A binder for this site on a DUF4224 domain-containing protein from Rhodobacterales faces a surface of mixed chemistry. A helical stretch places long, positively charged side chains beside aromatic rings and an exposed glycine, and the neighbouring strands carry both kinds of charge. An antibody Fv must cover the nonpolar patches while leaving the charged groups a partner or access to water.

Target sequence: MAQGICRMTPVEVPVLELLMREREKALSPREWKFRLAGYGYEIRDVAGRQMVTKLPENTDLGFLPAQGC

Starting Fv: VH: EVKLDETGGGLVQPGRPMKLSCVASGFIDEYMYMNWVRQSPEKGLEWVAQIDSKEFNYETYYSDSVKGRFTISRDDSKSSVYLQMNNLRVEDMGIYYCTGKRGFYIYWGQGTSVTVSS VL: DVVMTQTPLSLPVSLGDQASISCRSSQSLDPELANKFFRWYLQKPGQSPKVLIYKASNRASGVPDRFSGSGSGTDFTLKISRVEAEDLGVYFCSQETPDSFTFGGGTKLEIK

Predicted structure:
């Protein structure tokens, strides 16, 4: 599968799926972050990449995959 | 642990200005949403203003009852939130609380009393 | 705008009674999201509101198990199975959306 190689993210697949499903429902980045806060996640912009944090522990789970994966 | 301390309340005549401050001890950062909420016997708890996190350029929002008269601001380097209240009215009187939200958690200060009386 | 209607306004009880307080939201929101930002508070005289229940049914730290929250979407209930003296005060509900932060009118729990 040479064409399917993407950089792995330390963020687990169930979390990624949740984040992306809620993004599709959201009308704006602000609404998306509001929705994710309801599930206990926070997204931060770090040097052009998006870090996922688990609340309330403030545990960084890792960066989201780059666009196009 | 976040603790919020409001100051700046007191007695003021109608039409005059007043500035409230809220200082966090423990932790306030650029990712928290900050609000002012007021409480009066007639109207109960009433949201007043919100200032978004740094990522959303500190966008501000106001209830219709204060829009154009009140300004919320923040200085994350001082862990502080402010409410500038201009042209105060009797109906603005009450206890003003600073709140901070992160995720589904909310933190409340102890409140500062604003009395508007001629 | 969201309006939170809380009933009753006053709830006189004897110690040891069960108490039940209702809160209704004027808007139909995504039920799961609405629950996540629904809270109950107790306010005692001279104090700020203290969170009792968050996410509609989760007790905040230190809140006794005689408090329970239930409901979803637009209809929420707080129950106290056996009222104690420290439970007296004013109870508020609240709900948050991306654009609003609204509160119920309060319920005063007091000795009859």
């Amino acid at each position: 599968m040479a064409q399917g190689i993407c950089r792995m993210t330390p963020v687990e697949v169930p979390v990624l799926e949740l984040l992306m499903r809620e993004r599709e429902k959201a009308l704006s980045p602000r609404e998306w972050k509001f929705r994710l806060a309801g599930y206990g996640y926070e997204i931060r912009d770090v040097a052009g990449r998006q870090m996922v944090t688990k609340l309330p522990e403030n545990t960084d789970l890792g960066f989201l995959p780059a666009q196009g994966c | 642990e976040v603790k919020l301390d409001e100051t700046g309340g007191g007695l003021v005549q109608p039409g005059r200005p007043m500035k409230l401050s809220c200082v966090a001890s423990g932790f306030i950062d650029e990712y928290m949403y900050m609000n002012w909420v007021r409480q009066s016997p007639e109207k109960g708890l009433e949201w007043v203003a919100q200032i978004d996190s740094k990522e959303f350029n500190y966008e501000t929002y106001y209830s219709d009852s204060v829009k154009g008269r009140f300004t919320i601001s923040r200085d994350d380097s001082k862990s502080s939130v402010y409410l500038q209240m201009n042209n105060l009215r009797v109906e603005d009187m009450g206890i003003y609380y600073c709140t901070g939200k992160r995720g589904f958690y909310i933190y409340w200060g102890q409140g500062t009393s604003v009395t508007v009386s001629s | 705008d969201v309006v939170m209607t809380q009933t009753p306004l006053s709830l006189p009880v004897s110690l040891g009674d069960q108490a039940s307080i209702s809160c209704r939201s004027s808007q139909s929101l995504d039920p799961e999201l609405a629950n996540k930002f629904f809270r109950w508070y107790l306010q005692k005289p001279g104090q700020s509101p203290k969170v009792l229940i968050y996410k509609a049914s989760n007790r905040a730290s230190g809140v006794p198990d005689r408090f329970s929250g239930s409901g979803s979407g637009t209809d929420f209930t707080l129950k106290i199975s056996r009222v104690e003296a420290e439970d007296l005060g004013v109870y508020f509900c609240s709900q948050e959306t991306p654009d609003s932060f609204t509160f119920g009118g309060g319920t005063k729990l007091e000795i009859k």

Interface scores for computed structures, not measurements, underlie every statement about binding here. Numbering is sequential along each chain, and antibody residues are marked VH or VL. Each variant is compared with the parent, the best design up to that point.

## Variant 1: VL Lys36Arg

VL Lys36, in CDR-L1, lies against target Gly38 and Tyr39 and hydrogen-bonds to the Gly38 backbone. Mutation to arginine is predicted to be neutral, and the parent stays. Arginine makes the same contacts, as might be expected of another long, cationic side chain.

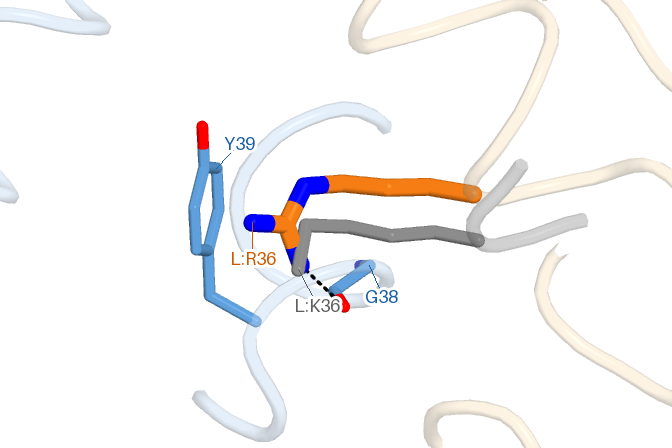
VL Lys36Arg beside target Gly38 and Tyr39, with the old side chain in gray, the new one in orange and target residues in blue. In every panel, a dashed line is a polar contact in that particular model; the text counts only contacts that most of the models share.

## Variant 2: VH Phe104Val

VH Phe104, in CDR-H3, rests on target Gly38. With valine here, predicted affinity increases, and this variant becomes the parent. Valine keeps the contact. Glycine has no side chain and leaves the helix backbone exposed, so a compact group may settle there more easily than a ring.

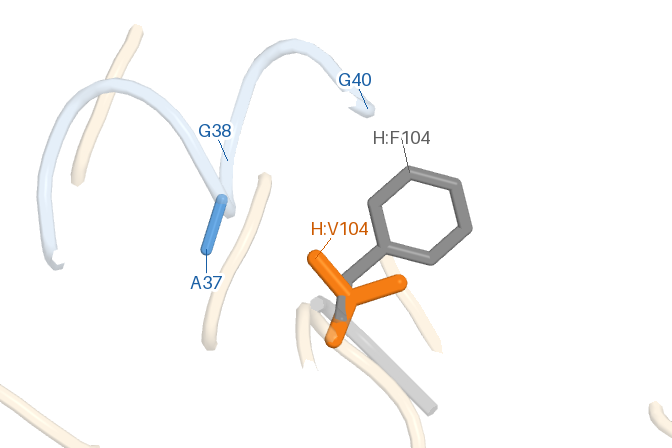
VH Phe104Val with target Ala37, Gly38 and Gly40.

## Variant 3: VH Arg102Leu

VH Arg102, in CDR-H3, forms a salt bridge with target Glu42 but also approaches the like charge of Arg44. The leucine variant scores level with the parent and is set aside. Leucine touches target Leu55; this nonpolar contact and relief from repulsion may offset the lost salt bridge.

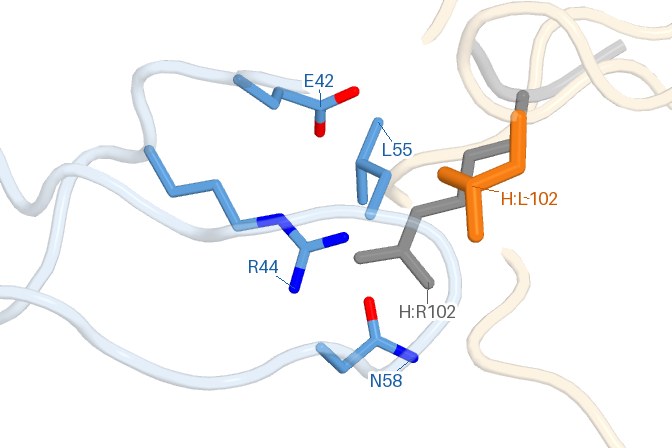
VH Arg102Leu with target Glu42, Arg44, Leu55 and Asn58.

## Variant 4: VL Lys36Leu

Leucine replaces VL Lys36, which contacts target Gly38 and Tyr39 in the current parent. Predicted affinity is essentially unchanged, so lysine remains. Leucine reaches both residues, suggesting that the hydrocarbon portion of lysine matters more than its charge.

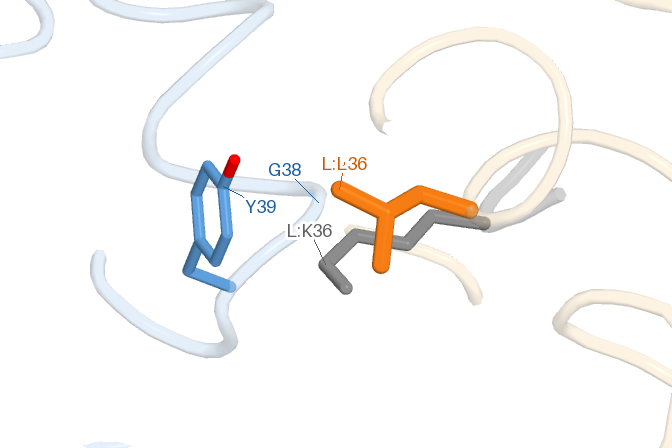
VL Lys36Leu with target Gly38 and Tyr39.

## Variant 5: VH Asp52Thr + VH Tyr105Asp

VH Asp52, in CDR-H2, forms a salt bridge with target Arg30, while VH Tyr105, in CDR-H3, leans on target Pro56. The double mutation is predicted to weaken binding and is dropped. Both new residues only graze their former partners, and added contacts from VH Tyr31, Tyr33 and Gln50 apparently do not compensate. The lost charge pair, the lost ring contact or both could be responsible.

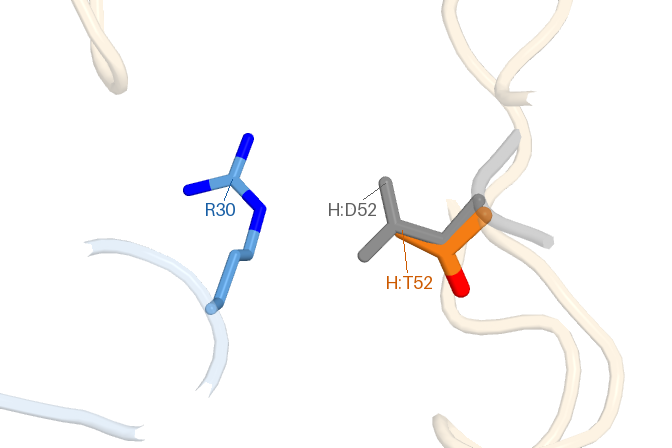
VH Asp52Thr with target Arg30.

## Variant 6: VL Leu33Phe

VL Leu33, in CDR-L1, sits against target Phe34 and Arg35. With phenylalanine, the modelled interaction gets weaker, and leucine is retained. The ring touches Arg35 but not Phe34, perhaps because a flat, rigid group fits this part of the helix less well than a branched one.

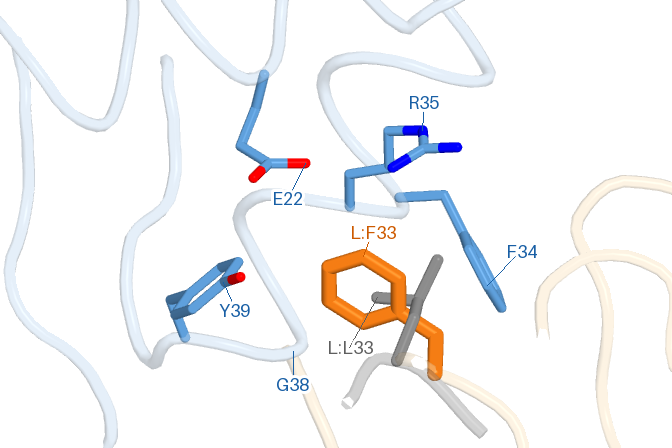
VL Leu33Phe with target Glu22, Phe34, Arg35, Gly38 and Tyr39.

## Variant 7: VL Glu96Phe

VL Glu96, in CDR-L3, touches the ring of target Phe34. The phenylalanine variant scores below the parent and is discarded. It still touches Phe34, and the contacts do not explain why pairing two aromatic rings is unfavorable here.

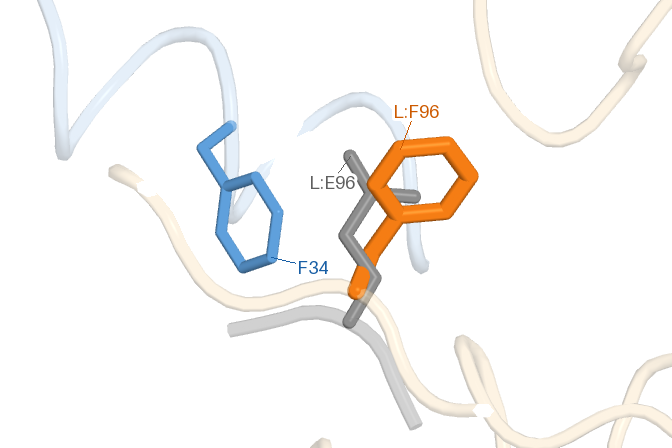
VL Glu96Phe with target Phe34.

## Variant 8: VH Ser53Ile

VH Ser53, in CDR-H2, has no persistent contact with the target. Isoleucine is predicted to strengthen binding and is carried forward. It reaches target Lys33, probably covering the methylene groups that make much of a lysine side chain nonpolar. VH Gln50 also gains a hydrogen bond to target Arg30.

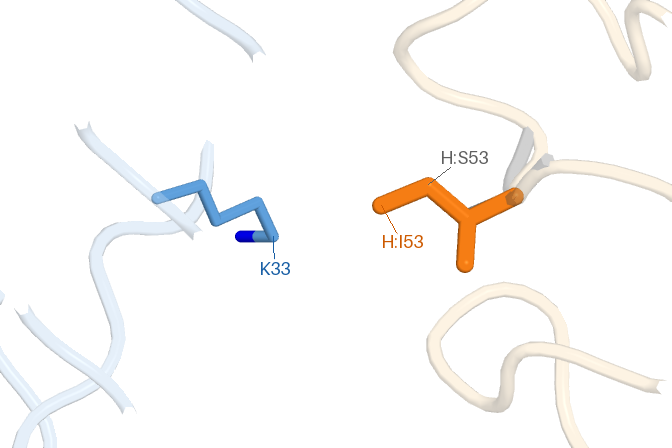
VH Ser53Ile with target Lys33.

## Variant 9: VL Lys36Thr

Threonine takes the place of VL Lys36 against target Gly38 and Tyr39. Predicted affinity decreases sharply, and the parent stands. Threonine touches only Gly38, while VH Val104 and VL Phe37 lose their contacts with that glycine, although new contacts form elsewhere. Lysine, arginine and leucine all reach Tyr39, so a short, β-branched side chain probably cannot support the same arrangement.

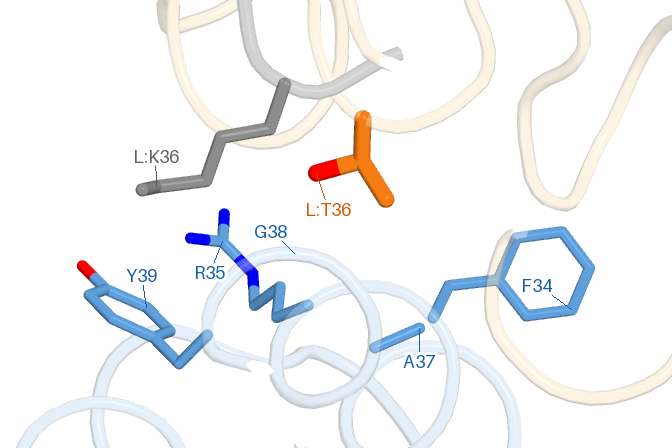
VL Lys36Thr with target Phe34, Arg35, Ala37, Gly38 and Tyr39.

## Variant 10: VL Leu29Asp + VL Leu33Ile

Both mutations lie in CDR-L1, where VL Leu29 makes no lasting target contact and VL Leu33 now touches only target Arg35. Together they are predicted to be beneficial, and both enter the parent. VL Ile33 spans target Phe34, Arg35 and Tyr39, whereas VL Asp29 stays out of contact and VL Asp30 approaches the like charge of target Glu22. Broader packing is a plausible cause, but an effect of the new aspartate on loop shape cannot be excluded.

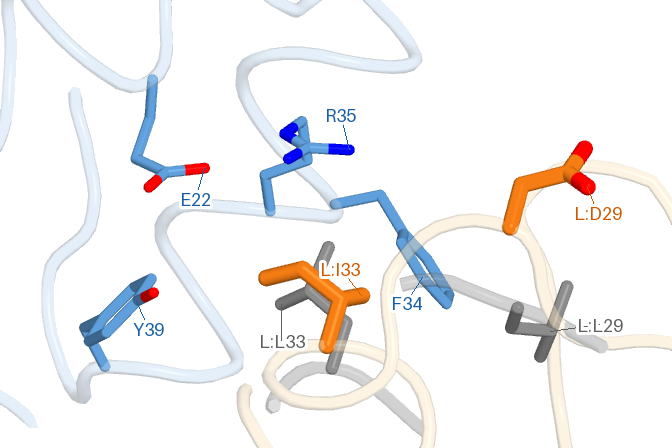
VL Leu29Asp + VL Leu33Ile with target Glu22, Phe34, Arg35 and Tyr39.

## Variant 11: VH Ile53Phe + VL Lys55Ala

VH Ile53 covers target Lys33, and VL Lys55, in CDR-L2, just brushes target Gly38. This pair of mutations is predicted to be deleterious and is not kept. Neither new residue holds a target contact; VH Gln50 also loses its hydrogen bond to target Arg30, and VH Phe56 leaves target Pro29. The ring may disturb CDR-H2, though the two mutations cannot be judged separately.

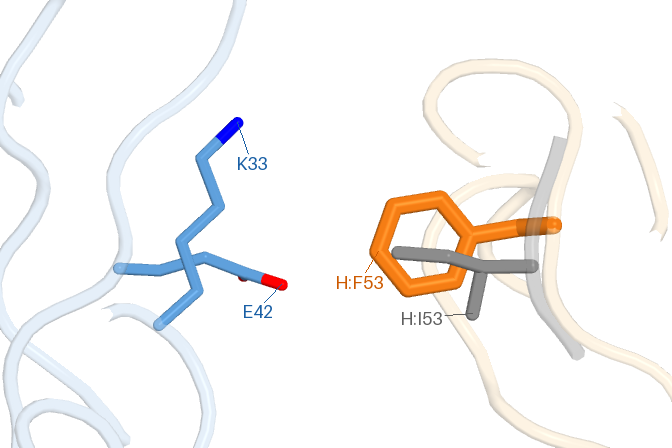
VH Ile53Phe with target Lys33 and Glu42.

## Variant 12: VH Lys101Phe

VH Lys101, in CDR-H3, makes only marginal contact with target Phe34. The phenylalanine variant scores far below the parent and is rejected. No reliable bound arrangement emerges, so its contacts are unknown. One possibility is that lysine supports the loop's shape in a way a ring cannot.

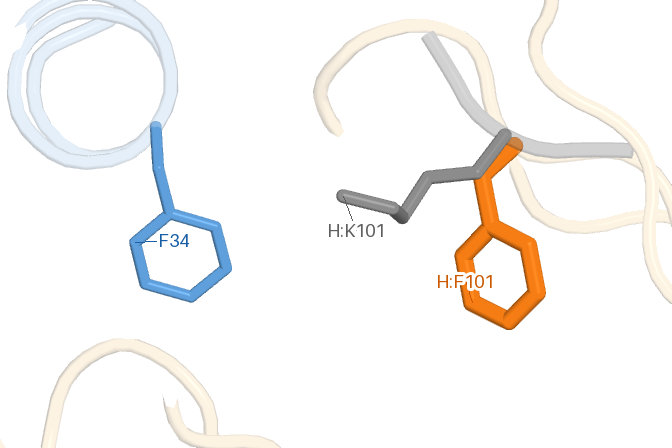
VH Lys101Phe, laid onto the parent's pose, with target Phe34.

## Variant 13: VH Lys101Trp + VH Tyr105Phe

Tryptophan replaces VH Lys101 at the edge of target Phe34, and phenylalanine replaces VH Tyr105 on target Pro56. The modelled interaction gets much weaker, leaving the parent in place. VH Phe105 keeps the proline contact, while VH Trp101 finds no stable partner. The result resembles that for phenylalanine at VH 101, though this variant alone cannot apportion the loss.

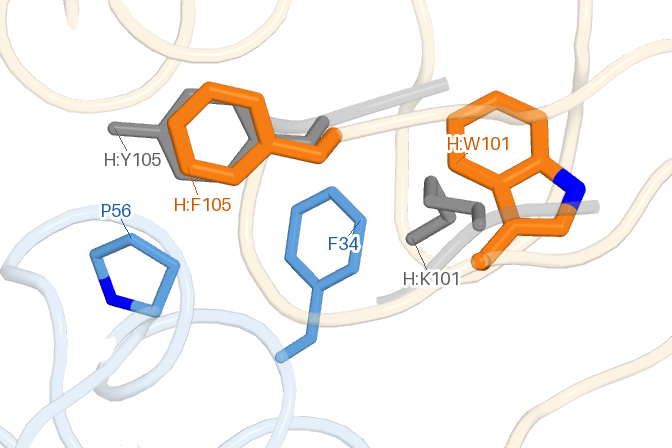
VH Lys101Trp + VH Tyr105Phe with target Phe34 and Pro56.

## Variant 14: VH Tyr31Asp

VH Tyr31, in CDR-H1, lies along target Arg44. Aspartate leaves predicted affinity about where it was and is not adopted. It forms no salt bridge with Arg44 and instead sits near the like charge of target Glu42, so this position seems to contribute little with either residue.

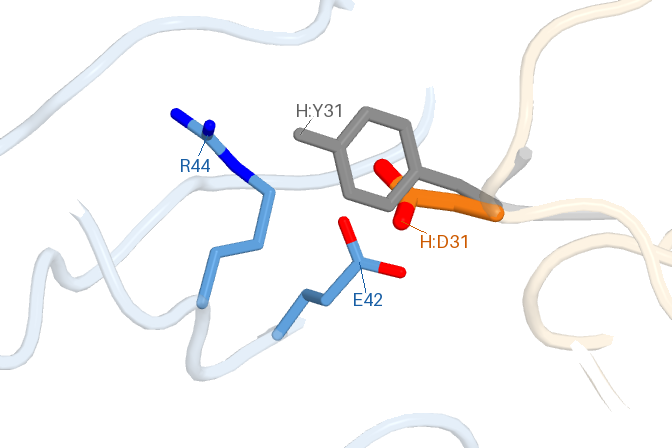
VH Tyr31Asp with target Glu42 and Arg44.

## Variant 15: VH Tyr105Phe

Here VH Tyr105, which rests on target Pro56, loses its hydroxyl with no accompanying mutation. The change is predicted to be neutral, and tyrosine stays. The ring still meets Pro56, so the hydroxyl appears dispensable. This points to VH Lys101Trp as the source of the large loss in variant 13.

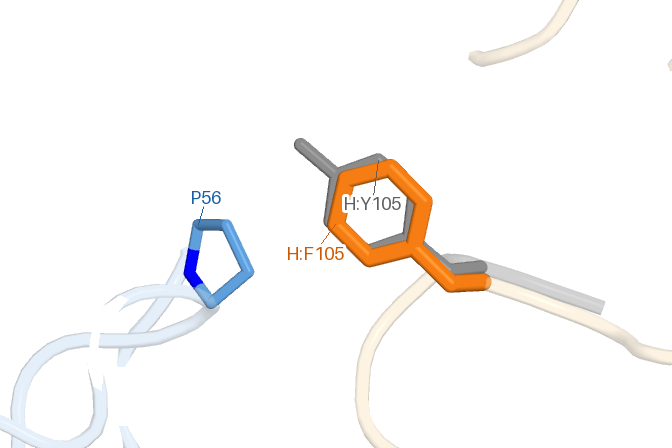
VH Tyr105Phe with target Pro56.

## Variant 16: VL Phe37Tyr

VL Phe37, in CDR-L1, covers target Phe34, Ala37 and Gly38. The tyrosine variant scores about the same as the parent, which is retained. Tyrosine adds hydrogen bonds to the backbone of Phe34 and Gly38 but loses the Ala37 contact. The new bonds may only repay the cost of removing a hydroxyl from water.

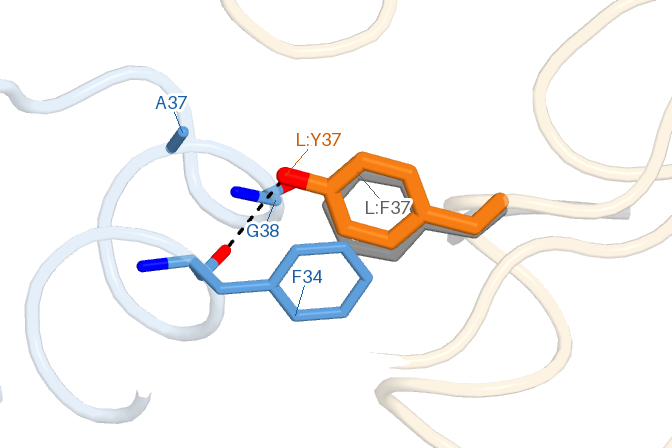
VL Phe37Tyr with target Phe34, Ala37 and Gly38.

## Variant 17: VL Ile33Phe

VL Ile33 contacts target Phe34, Arg35 and Tyr39. Phenylalanine is predicted to weaken binding greatly and is not carried forward. It touches Phe34 and Arg35 but misses Tyr39, and VL Glu32 loses its hydrogen bond to that tyrosine. Phenylalanine has now scored below both leucine and isoleucine here, suggesting a space shaped for a branched aliphatic group.

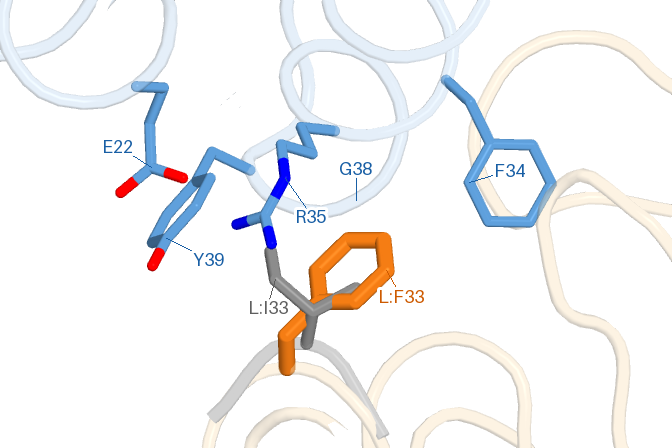
VL Ile33Phe with target Glu22, Phe34, Arg35, Gly38 and Tyr39.

## The resulting design

The best design is variant 10, which carries VH Ser53Ile + VH Phe104Val + VL Leu29Asp + VL Leu33Ile. It scores far above the starting Fv, although its predicted interface is only moderately confident.

Final Fv: VH: EVKLDETGGGLVQPGRPMKLSCVASGFIDEYMYMNWVRQSPEKGLEWVAQIDIKEFNYETYYSDSVKGRFTISRDDSKSSVYLQMNNLRVEDMGIYYCTGKRGVYIYWGQGTSVTVSS VL: DVVMTQTPLSLPVSLGDQASISCRSSQSDDPEIANKFFRWYLQKPGQSPKVLIYKASNRASGVPDRFSGSGSGTDFTLKISRVEAEDLGVYFCSQETPDSFTFGGGTKLEIK

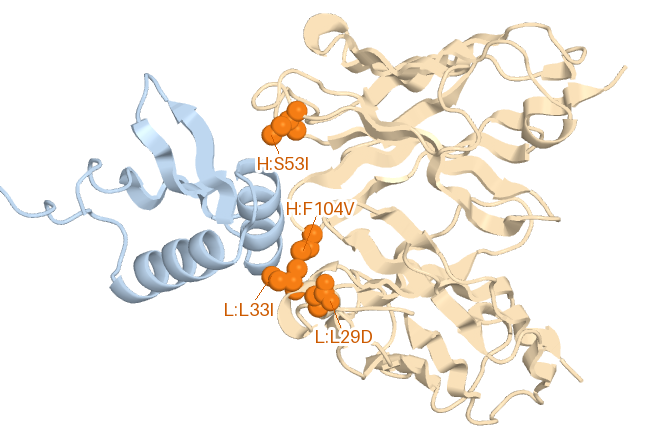
The final complex, with the target in pale blue, the Fv in pale orange and side chains that differ from the start as orange spheres.

The predictions favor close nonpolar coverage of the target helix from Lys33 to Tyr39, mostly by aliphatic side chains of moderate size. Isoleucine suits VH 53 against target Lys33, valine suits VH 104 over Gly38, and isoleucine at VL 33, introduced together with VL Asp29, spans Phe34, Arg35 and Tyr39. VL 36 appears to need enough length to reach Tyr39, but no charge. Either phenylalanine or tyrosine serves at VL 37 and at VH 105.

Polar partners surround this packing in the model. Target Arg30 pairs with VH Asp52 and hydrogen-bonds to VH Gln50 and the VL Pro98 backbone, while Lys33 pairs with VH Glu55 and Arg35 with VL Asp30; none of these is tested in isolation. The contacts of VH 31 and VH 102 with the target strands seem more replaceable.

The predictions argue against threonine at VL 36, and against giving up VH Asp52 and the VH 105 ring together. Most consistently, they disfavor adding aromatic bulk around target Phe34, at VL 33, VL 96 or VH 101.